Nanobody replacements against a bacterial GIY-YIG nuclease family protein

The target is a GIY-YIG nuclease family protein from bacteria: MDKRAEMKLAYKNRPKHMGIFQIRNRVNGKVLLGSSLNLDGMLNRFQMMTQYDWGWKGNSRLDAEMKAYGPENFEIEILDRLKPNEDPLYDYREDLKALEELWLEKLQPYDERGYHKRKP

The starting nanobody binder, numbered sequentially along its chain: EVQLVESGGGVVQPGGSLRLSCAASGFTISDHLMYWYRQAAGIERELIAAINDEGSKVYVDSVKGRFTISRDNSENTMYLQMNSLRAEDTGLYYCATWEDDPGMDDTEYWGQGTLVTVSS

Predicted structure:
């Protein structure tokens, strides 16, 4: 593939749906807040994990409650999105981390409110 | 450090077959949920198949019966056998995993992708 075709493919495949999501336990209201460079993929992951009752790897507290309450009692929603940049090589990692920190401060998803550990 | 390296992509005619590999380092593949995603031009990455730590496998409907996910624990490598390939299977194929250690900011790990082109 020549360089012009490679650059055109990279532009078509640049991230467009990045942002902040939460997974919520409908029974007790607890939330796990997360971020992703690929929100559509994260929604697909959530659907697959709940459909097959595989729990939630990456957070042991949420994983335990998905097993205890059952996956049908959990839902995912998108809370916020980053605006896409026209540059296909733009690195969204710092922007996404900053946005996630703002949502953590807003939601305080610790203890009875959520599945995150408090910082010492 | 966690690394995922895909290989095995190429150009193939409709109805043909390819086998993709995802070589992992920095962790033991059999201890993790492992995923294959694909990205067609201009579309966000979509989950197509997953294999869990017990060896159970799931697929989205569009690839069910044509694709087979597997792993070789002695080589720490995951595979995707793709049969009866169609033009709509063209895209970049990524392997992915999430770290199963809660409390970290960014736990997503992705390979760089391997290109599959199905063309007459």
């Amino acid at each position: 593939m020549d360089k012009r075709a490679e650059m055109k493919l990279a532009y078509k495949n640049r991230p467009k749906h990045m942002g902040i999501f939460q997974i919520r336990n409908r029974v007790n209201g607890k939330v796990l807040l997360g971020s992703s460079l690929n929100l559509d993929g994260m929604l697909n992951r959530f659907q697959m994990m709940t459909q097959y009752d595989w729990g939630w790897k990456g957070n042991s507290r949420l994983d335990a409650e998905m097993k205890a309450y059952g996956p049908e009692n959990f839902e995912i929603e998108i809370l916020d999105r980053l605006k896409p940049n026209e540059d296909p090589l733009y690195d969204y990692r710092e922007d996404l981390k900053a946005l996630e920190e703002l949502w953590l401060e807003k939601l305080q998803p610790y203890d009875e409110r959520g599945y995150h550990k408090r910082k010492p | 450090e966690v690394q995922l390296v895909e290989s095995g992509g190429g150009v193939v005619q409709p109805g043909g077959s390819l086998r993709l590999s995802c070589a992992a380092s920095g962790f033991t593949i059999s201890d993790h949920l492992m995923y294959w995603y694909r990205q067609a031009a201009g579309i966000e990455r979509e989950l197509i198949a997953a294999i869990n730590d017990e060896g159970s496998k799931v697929y989205v409907d569009s690839v069910k019966g044509r694709f087979t996910i597997s792993r070789d624990n002695s080589e720490n490598t995951m595979y995707l056998q793709m049969n009866s390939l169609r033009a709509e299977d063209t895209g970049l194929y990524y392997c992915a995993t999430w770290e199963d250690d809660p409390g970290m900011d960014d736990t997503e790990y992705w390979g760089q992708g391997t290109l599959v082109t199905v063309s007459s």

All structures and binding effects here are model predictions, so experiments could show something different.

What does L33K+A50E, which puts charges into the binder's CDR1 and CDR2 loops, do to binding? The predicted effect is negative. Neither this candidate nor the starting design has a reliable placement on the target, so contacts cannot explain it. The starting design remains the parent sequence, on which new candidates are built.

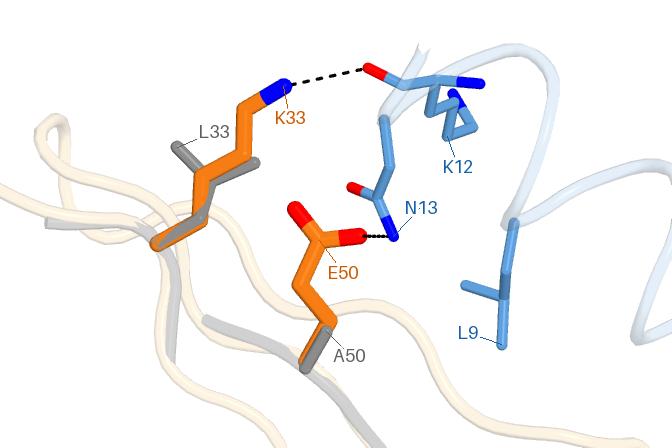
L33K+A50E near target Leu9, Lys12 and Asn13, with the old binder overlaid on the new pose, old side chains gray, new ones orange and target residues blue. Here and below, any dashes link polar atoms that lie close in one sampled model; only those that persist from model to model count as bonds in the text.

How does Y35F+N52S fare? It is predicted to diminish binding. The pair removes a hydroxyl from CDR1 and shortens a polar side chain in CDR2, but the docking is too uncertain to identify any lost interaction.

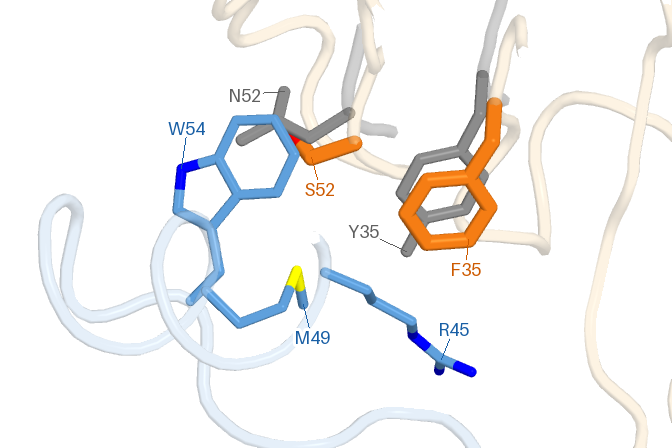
Y35F+N52S with target Arg45, Met49 and Trp54.

Does S56L, a hydrophobic replacement in CDR2, make a difference? Predicted binding stays about the same. The binder's position is still unsettled, and the leucine is not kept.

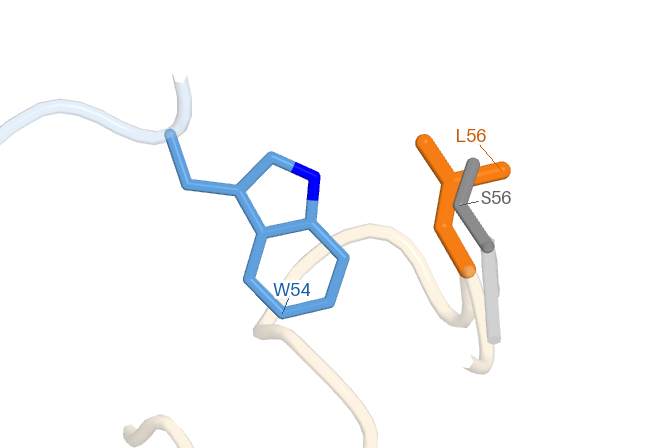
S56L beside target Trp54.

What about E108D in CDR3? The predicted effect is neutral. Aspartate keeps the charge on a shorter side chain, no dependable pose emerges, and the parent sequence stands.

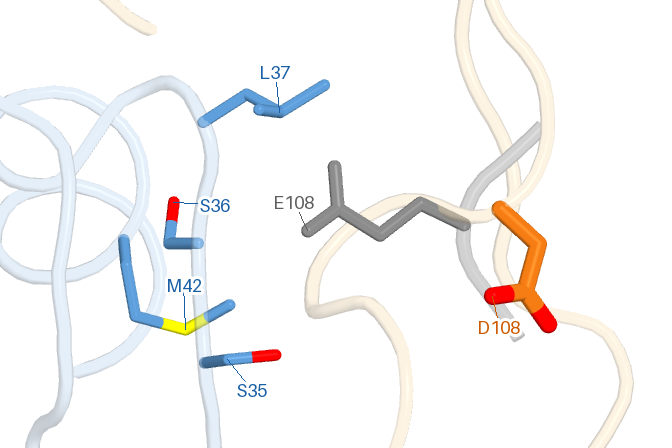
E108D with target Ser35, Ser36, Leu37 and Met42.

What follows from V58I in CDR2? Little change in binding is predicted. This candidate can be placed on the target, with the isoleucine against a hydrophobic patch of target Met48, Tyr52 and Trp54. That plausible match brings no clear advantage, so valine stays.

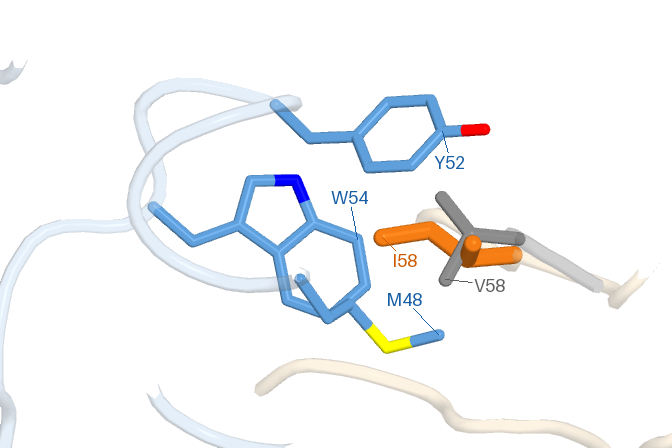
V58I with target Met48, Tyr52 and Trp54.

How does V58F compare with the parent sequence? It is predicted to diminish binding. An aromatic ring may be harder to accommodate than isoleucine, though without a trustworthy pose this is a guess.

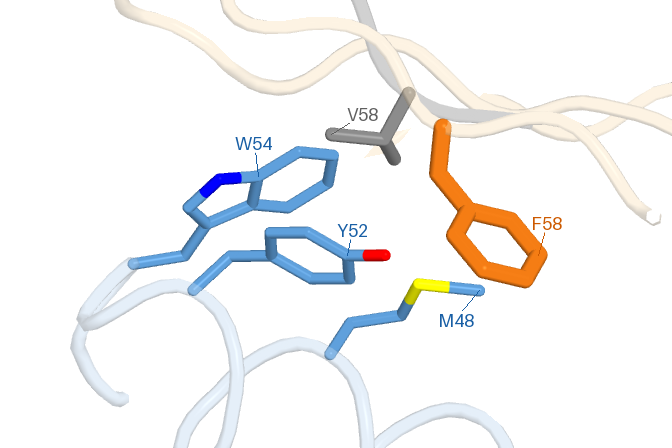
V58F with target Met48, Tyr52 and Trp54.

What happens when N52Y+V58M enlarges two CDR2 side chains? The predicted effect is negative. The placement is uncertain, and the effects of tyrosine and methionine cannot be separated.

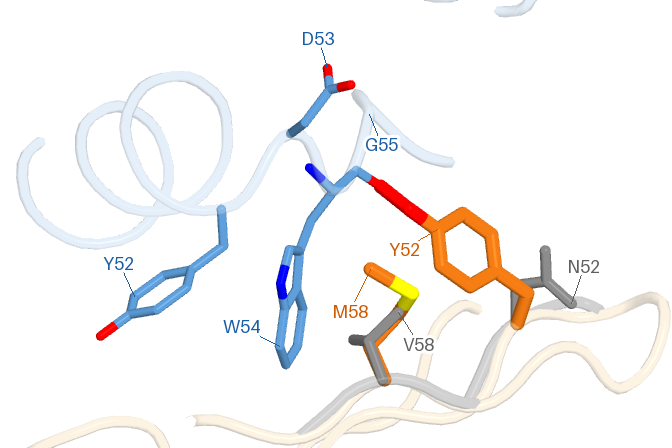
N52Y+V58M near target Tyr52, Asp53, Trp54 and Gly55, with the old binder overlaid on the new pose.

And Y35H+S56I? This pair is predicted to diminish binding, with no reliable contacts to show why. Both candidates that replace binder Tyr35 have lost ground, which hints that tyrosine is useful there, but each also carries a second replacement.

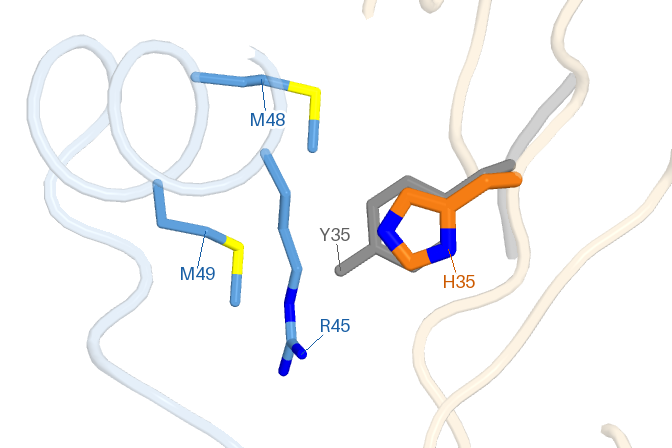
Y35H with target Arg45, Met48 and Met49.

What does P102D in CDR3 do? It is predicted to boost binding greatly, and the candidate becomes the parent sequence. The binder now has a well-defined pose, yet its Asp102 only grazes target Lys117, too little to explain the gain. Removing proline may let the loop take a more suitable shape, and a negative charge may suit the target's basic stretch of Lys117, Arg118 and Lys119.

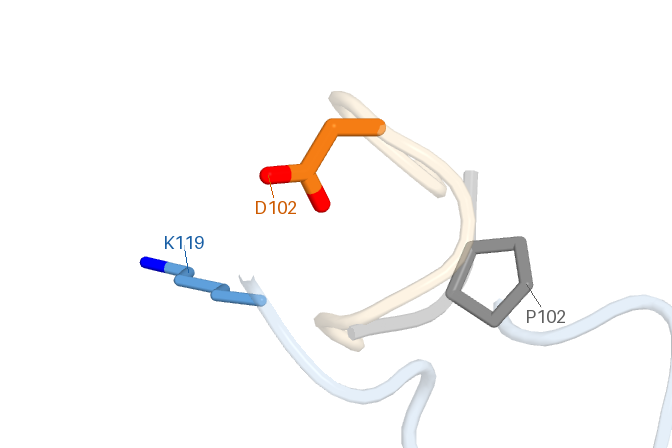
P102D near target Lys119, with the old binder overlaid on the new pose.

With Asp102 in the binder, how does L33E+D53K fare? The predicted effect is negative. Binder Leu33 rests against target Met49, Trp54 and Lys57, whereas glutamate keeps only the lysine contact. Binder position 53 still just brushes that lysine, but now shares its positive charge. Lost hydrophobic packing and charge repulsion could both contribute, and some CDR3 contacts also disappear.

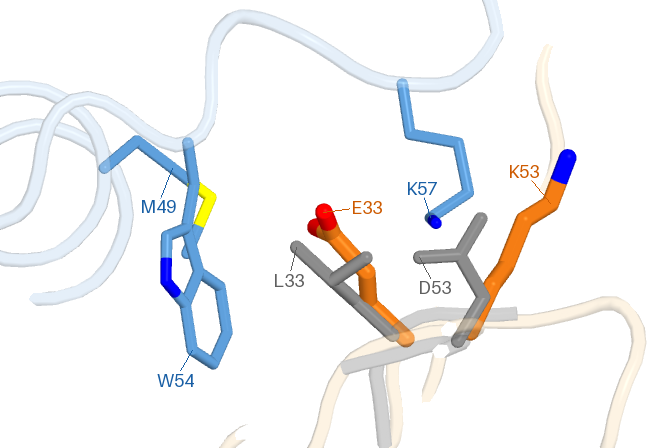
L33E+D53K with target Met49, Trp54 and Lys57.

What is the effect of D53W+D106H? It is predicted to diminish binding sharply. In the parent sequence, CDR3 Asp106 forms a salt bridge with target Arg45, hydrogen-bonds to target Trp56 and lies against target Leu32 and Gly58. Histidine trades these for a hydrogen bond to the backbone of target Ser35. The new tryptophan leans on target Lys57, and binder Asp102 gains hydrogen bonds, but these apparently cannot compensate. Losing the Asp106 network is a likely cause, though it is not tested alone.

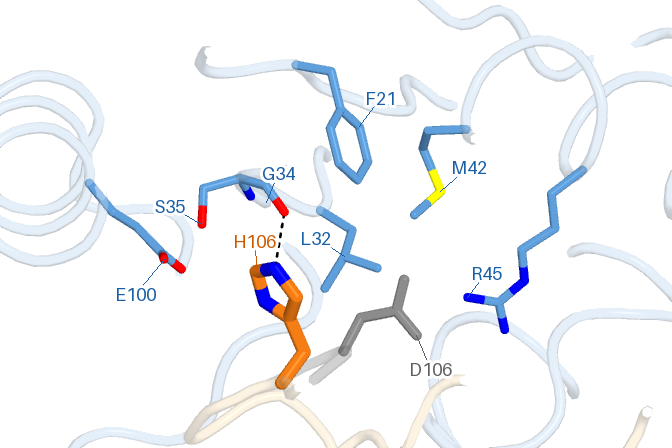
D106H with surrounding target residues, including Leu32, Ser35 and Arg45.

How does V58G affect binding? The predicted effect is negative. Binder Val58 sits against target Met48, Tyr52 and Trp54, which glycine hardly reaches, and the binder adopts a different pose. The valine side chain probably helps seat CDR2 on this hydrophobic patch.

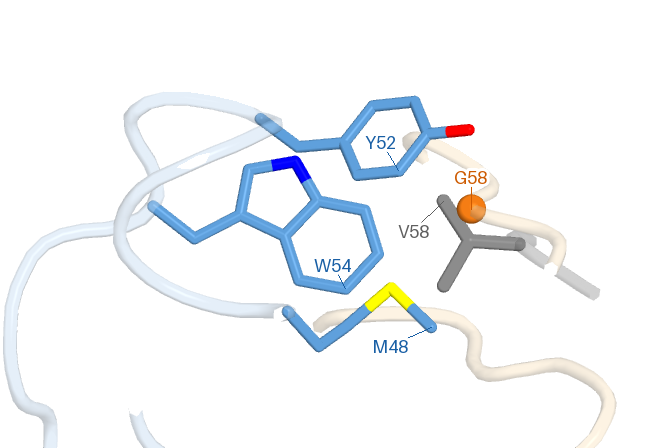
V58G with target Met48, Tyr52 and Trp54.

What comes of D100L+D106T, both in CDR3? The pair is predicted to diminish binding. Binder Asp100 contacts target Gly58 and Asn59 and hydrogen-bonds to the backbone of target Ser60, while leucine finds no stable partner. Binder Thr106 hydrogen-bonds to target Glu100 but gives up the aspartate's interactions, including the salt bridge. Some framework contacts go too. Short acidic side chains seem to suit this region better, although the loss cannot be assigned to either position.

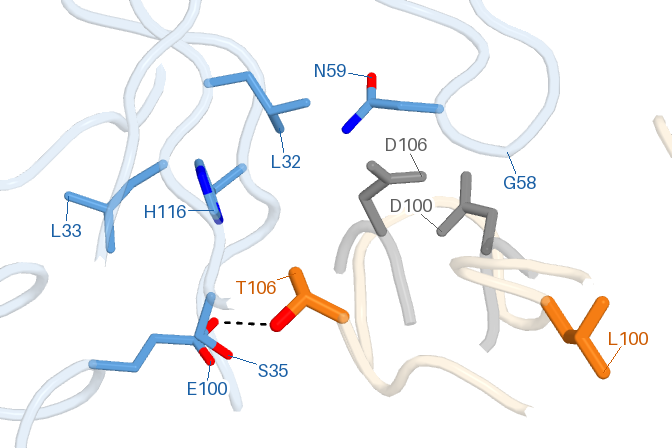
D100L+D106T with nearby target residues, including Leu32, Gly58, Asn59 and Glu100.

What about N52T+V58G in CDR2? Its predicted effect is negative. Threonine touches target Trp54 as asparagine does, but glycine again makes scant contact with the hydrophobic patch. The pose shifts, adding contacts around CDR2 while binder Tyr35 loses target Met49 and binder Tyr37 loses its hydrogen bond to target Gly41. Given its effect alone, V58G is the likelier cause.

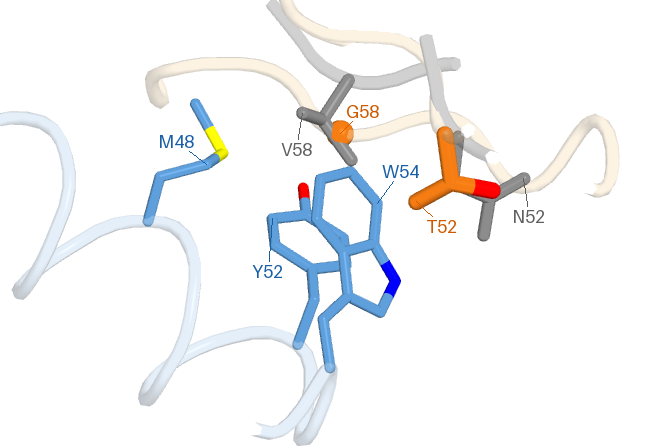
N52T+V58G with target Met48, Tyr52 and Trp54.

How does V58M+D105Y turn out? The predicted effect is strongly negative. Methionine covers the same target residues as valine. In CDR3, Asp105 only skims target Gly58 and His116, whereas tyrosine presses against target Glu100 and Lys119. Meanwhile, binder Leu47, Asp100 and Asp106 lose hydrogen bonds to the target. The added bulk or lost charge may unsettle neighboring interactions, so a new contact need not be a net gain.

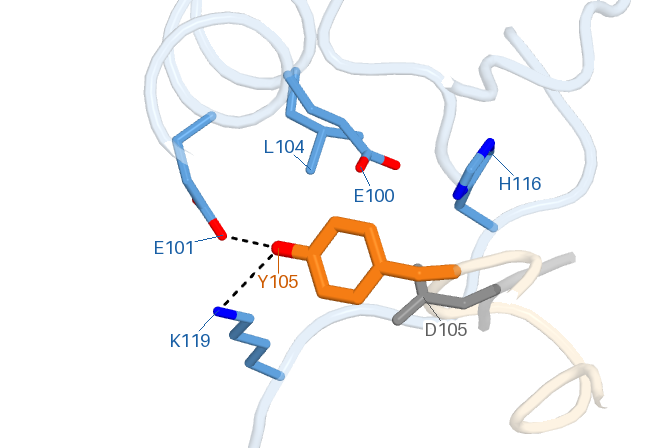
D105Y with target Glu100, Glu101, Leu104, His116 and Lys119.

What does L33Y+W98Y do? It is predicted to boost binding, and both replacements join P102D in the parent sequence. In CDR1, Tyr33 keeps leucine's contacts with target Met49, Trp54 and Lys57 and adds a hydrogen bond to the Trp54 backbone. In CDR3, Tyr98 lies against target Met42 and Arg45, as tryptophan does. The framework gains contacts with target Asn38 and Arg45 while losing a backbone hydrogen bond to target Lys12. Adding a polar bond while preserving packing is a plausible explanation, but neither tyrosine is tested separately.

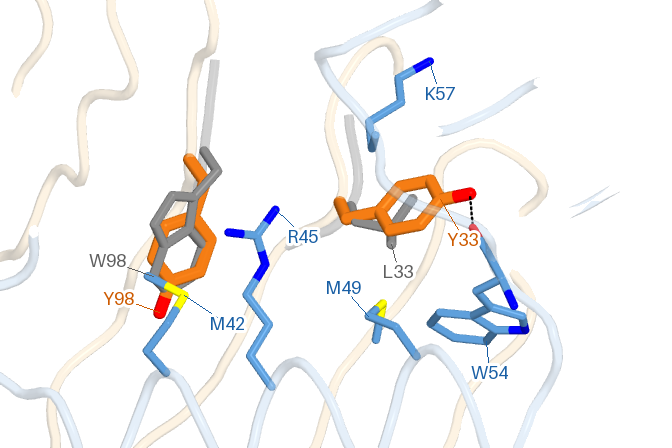
L33Y+W98Y with target Met42, Arg45, Met49, Trp54 and Lys57.

With those tyrosines present, what does V58G do? It is predicted to diminish binding substantially. Valine's packing against target Met48, Tyr52 and Trp54 again dwindles to faint contact, and the pose shifts. The framework picks up target Met7 and Ala10 but loses contacts with target Gly41 and Asn13. The tyrosines apparently cannot make up for the valine, which is retained.

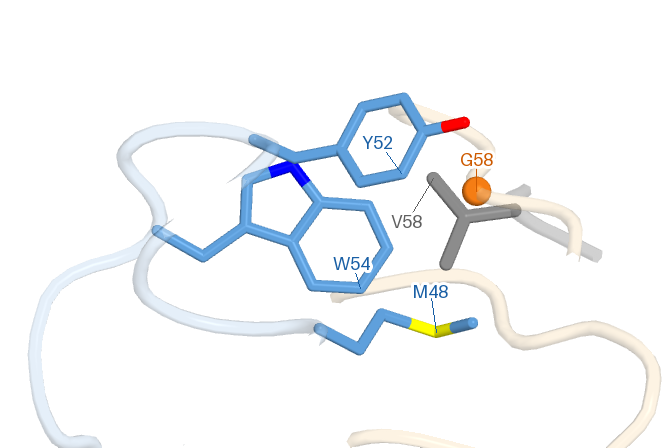
V58G beside target Met48, Tyr52 and Trp54.

The best design overall carries L33Y+W98Y+P102D and is predicted to bind far better than the start, with a confidently modelled interface: EVQLVESGGGVVQPGGSLRLSCAASGFTISDHYMYWYRQAAGIERELIAAINDEGSKVYVDSVKGRFTISRDNSENTMYLQMNSLRAEDTGLYYCATYEDDDGMDDTEYWGQGTLVTVSS

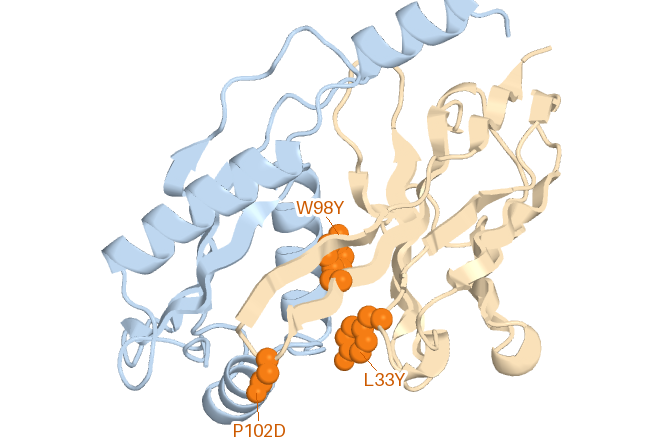
The whole final complex, with the target pale blue, the binder pale orange and side chains that differ from the start as orange spheres.

The predictions favor a binder that covers the target's hydrophobic surface at Met48, Met49, Tyr52 and Trp54. At binder position 58, that means a compact, branched side chain such as valine or isoleucine. At position 33, it means tyrosine, which both packs and hydrogen-bonds. Binder Tyr35 and Tyr98 add aromatic contacts around target Arg45, while binder Asp53 forms a salt bridge with target Lys57. The binder's framework contributes hydrogen bonds through residues including Tyr37, Gln39, Arg45 and Leu47.

In CDR3, the predictions favor aspartate over proline at 102, with Met104 lying along the target's basic tail and Glu108 hydrogen-bonding to target Ser36. More tentatively, they favor keeping binder Asp100, Asp105 and Asp106, which are replaced only in paired changes and are not among the final model's main contacts. They disfavor glycine or phenylalanine at 58, combinations that put a charge at 33, and added bulk that comes at the cost of existing hydrogen bonds and salt bridges.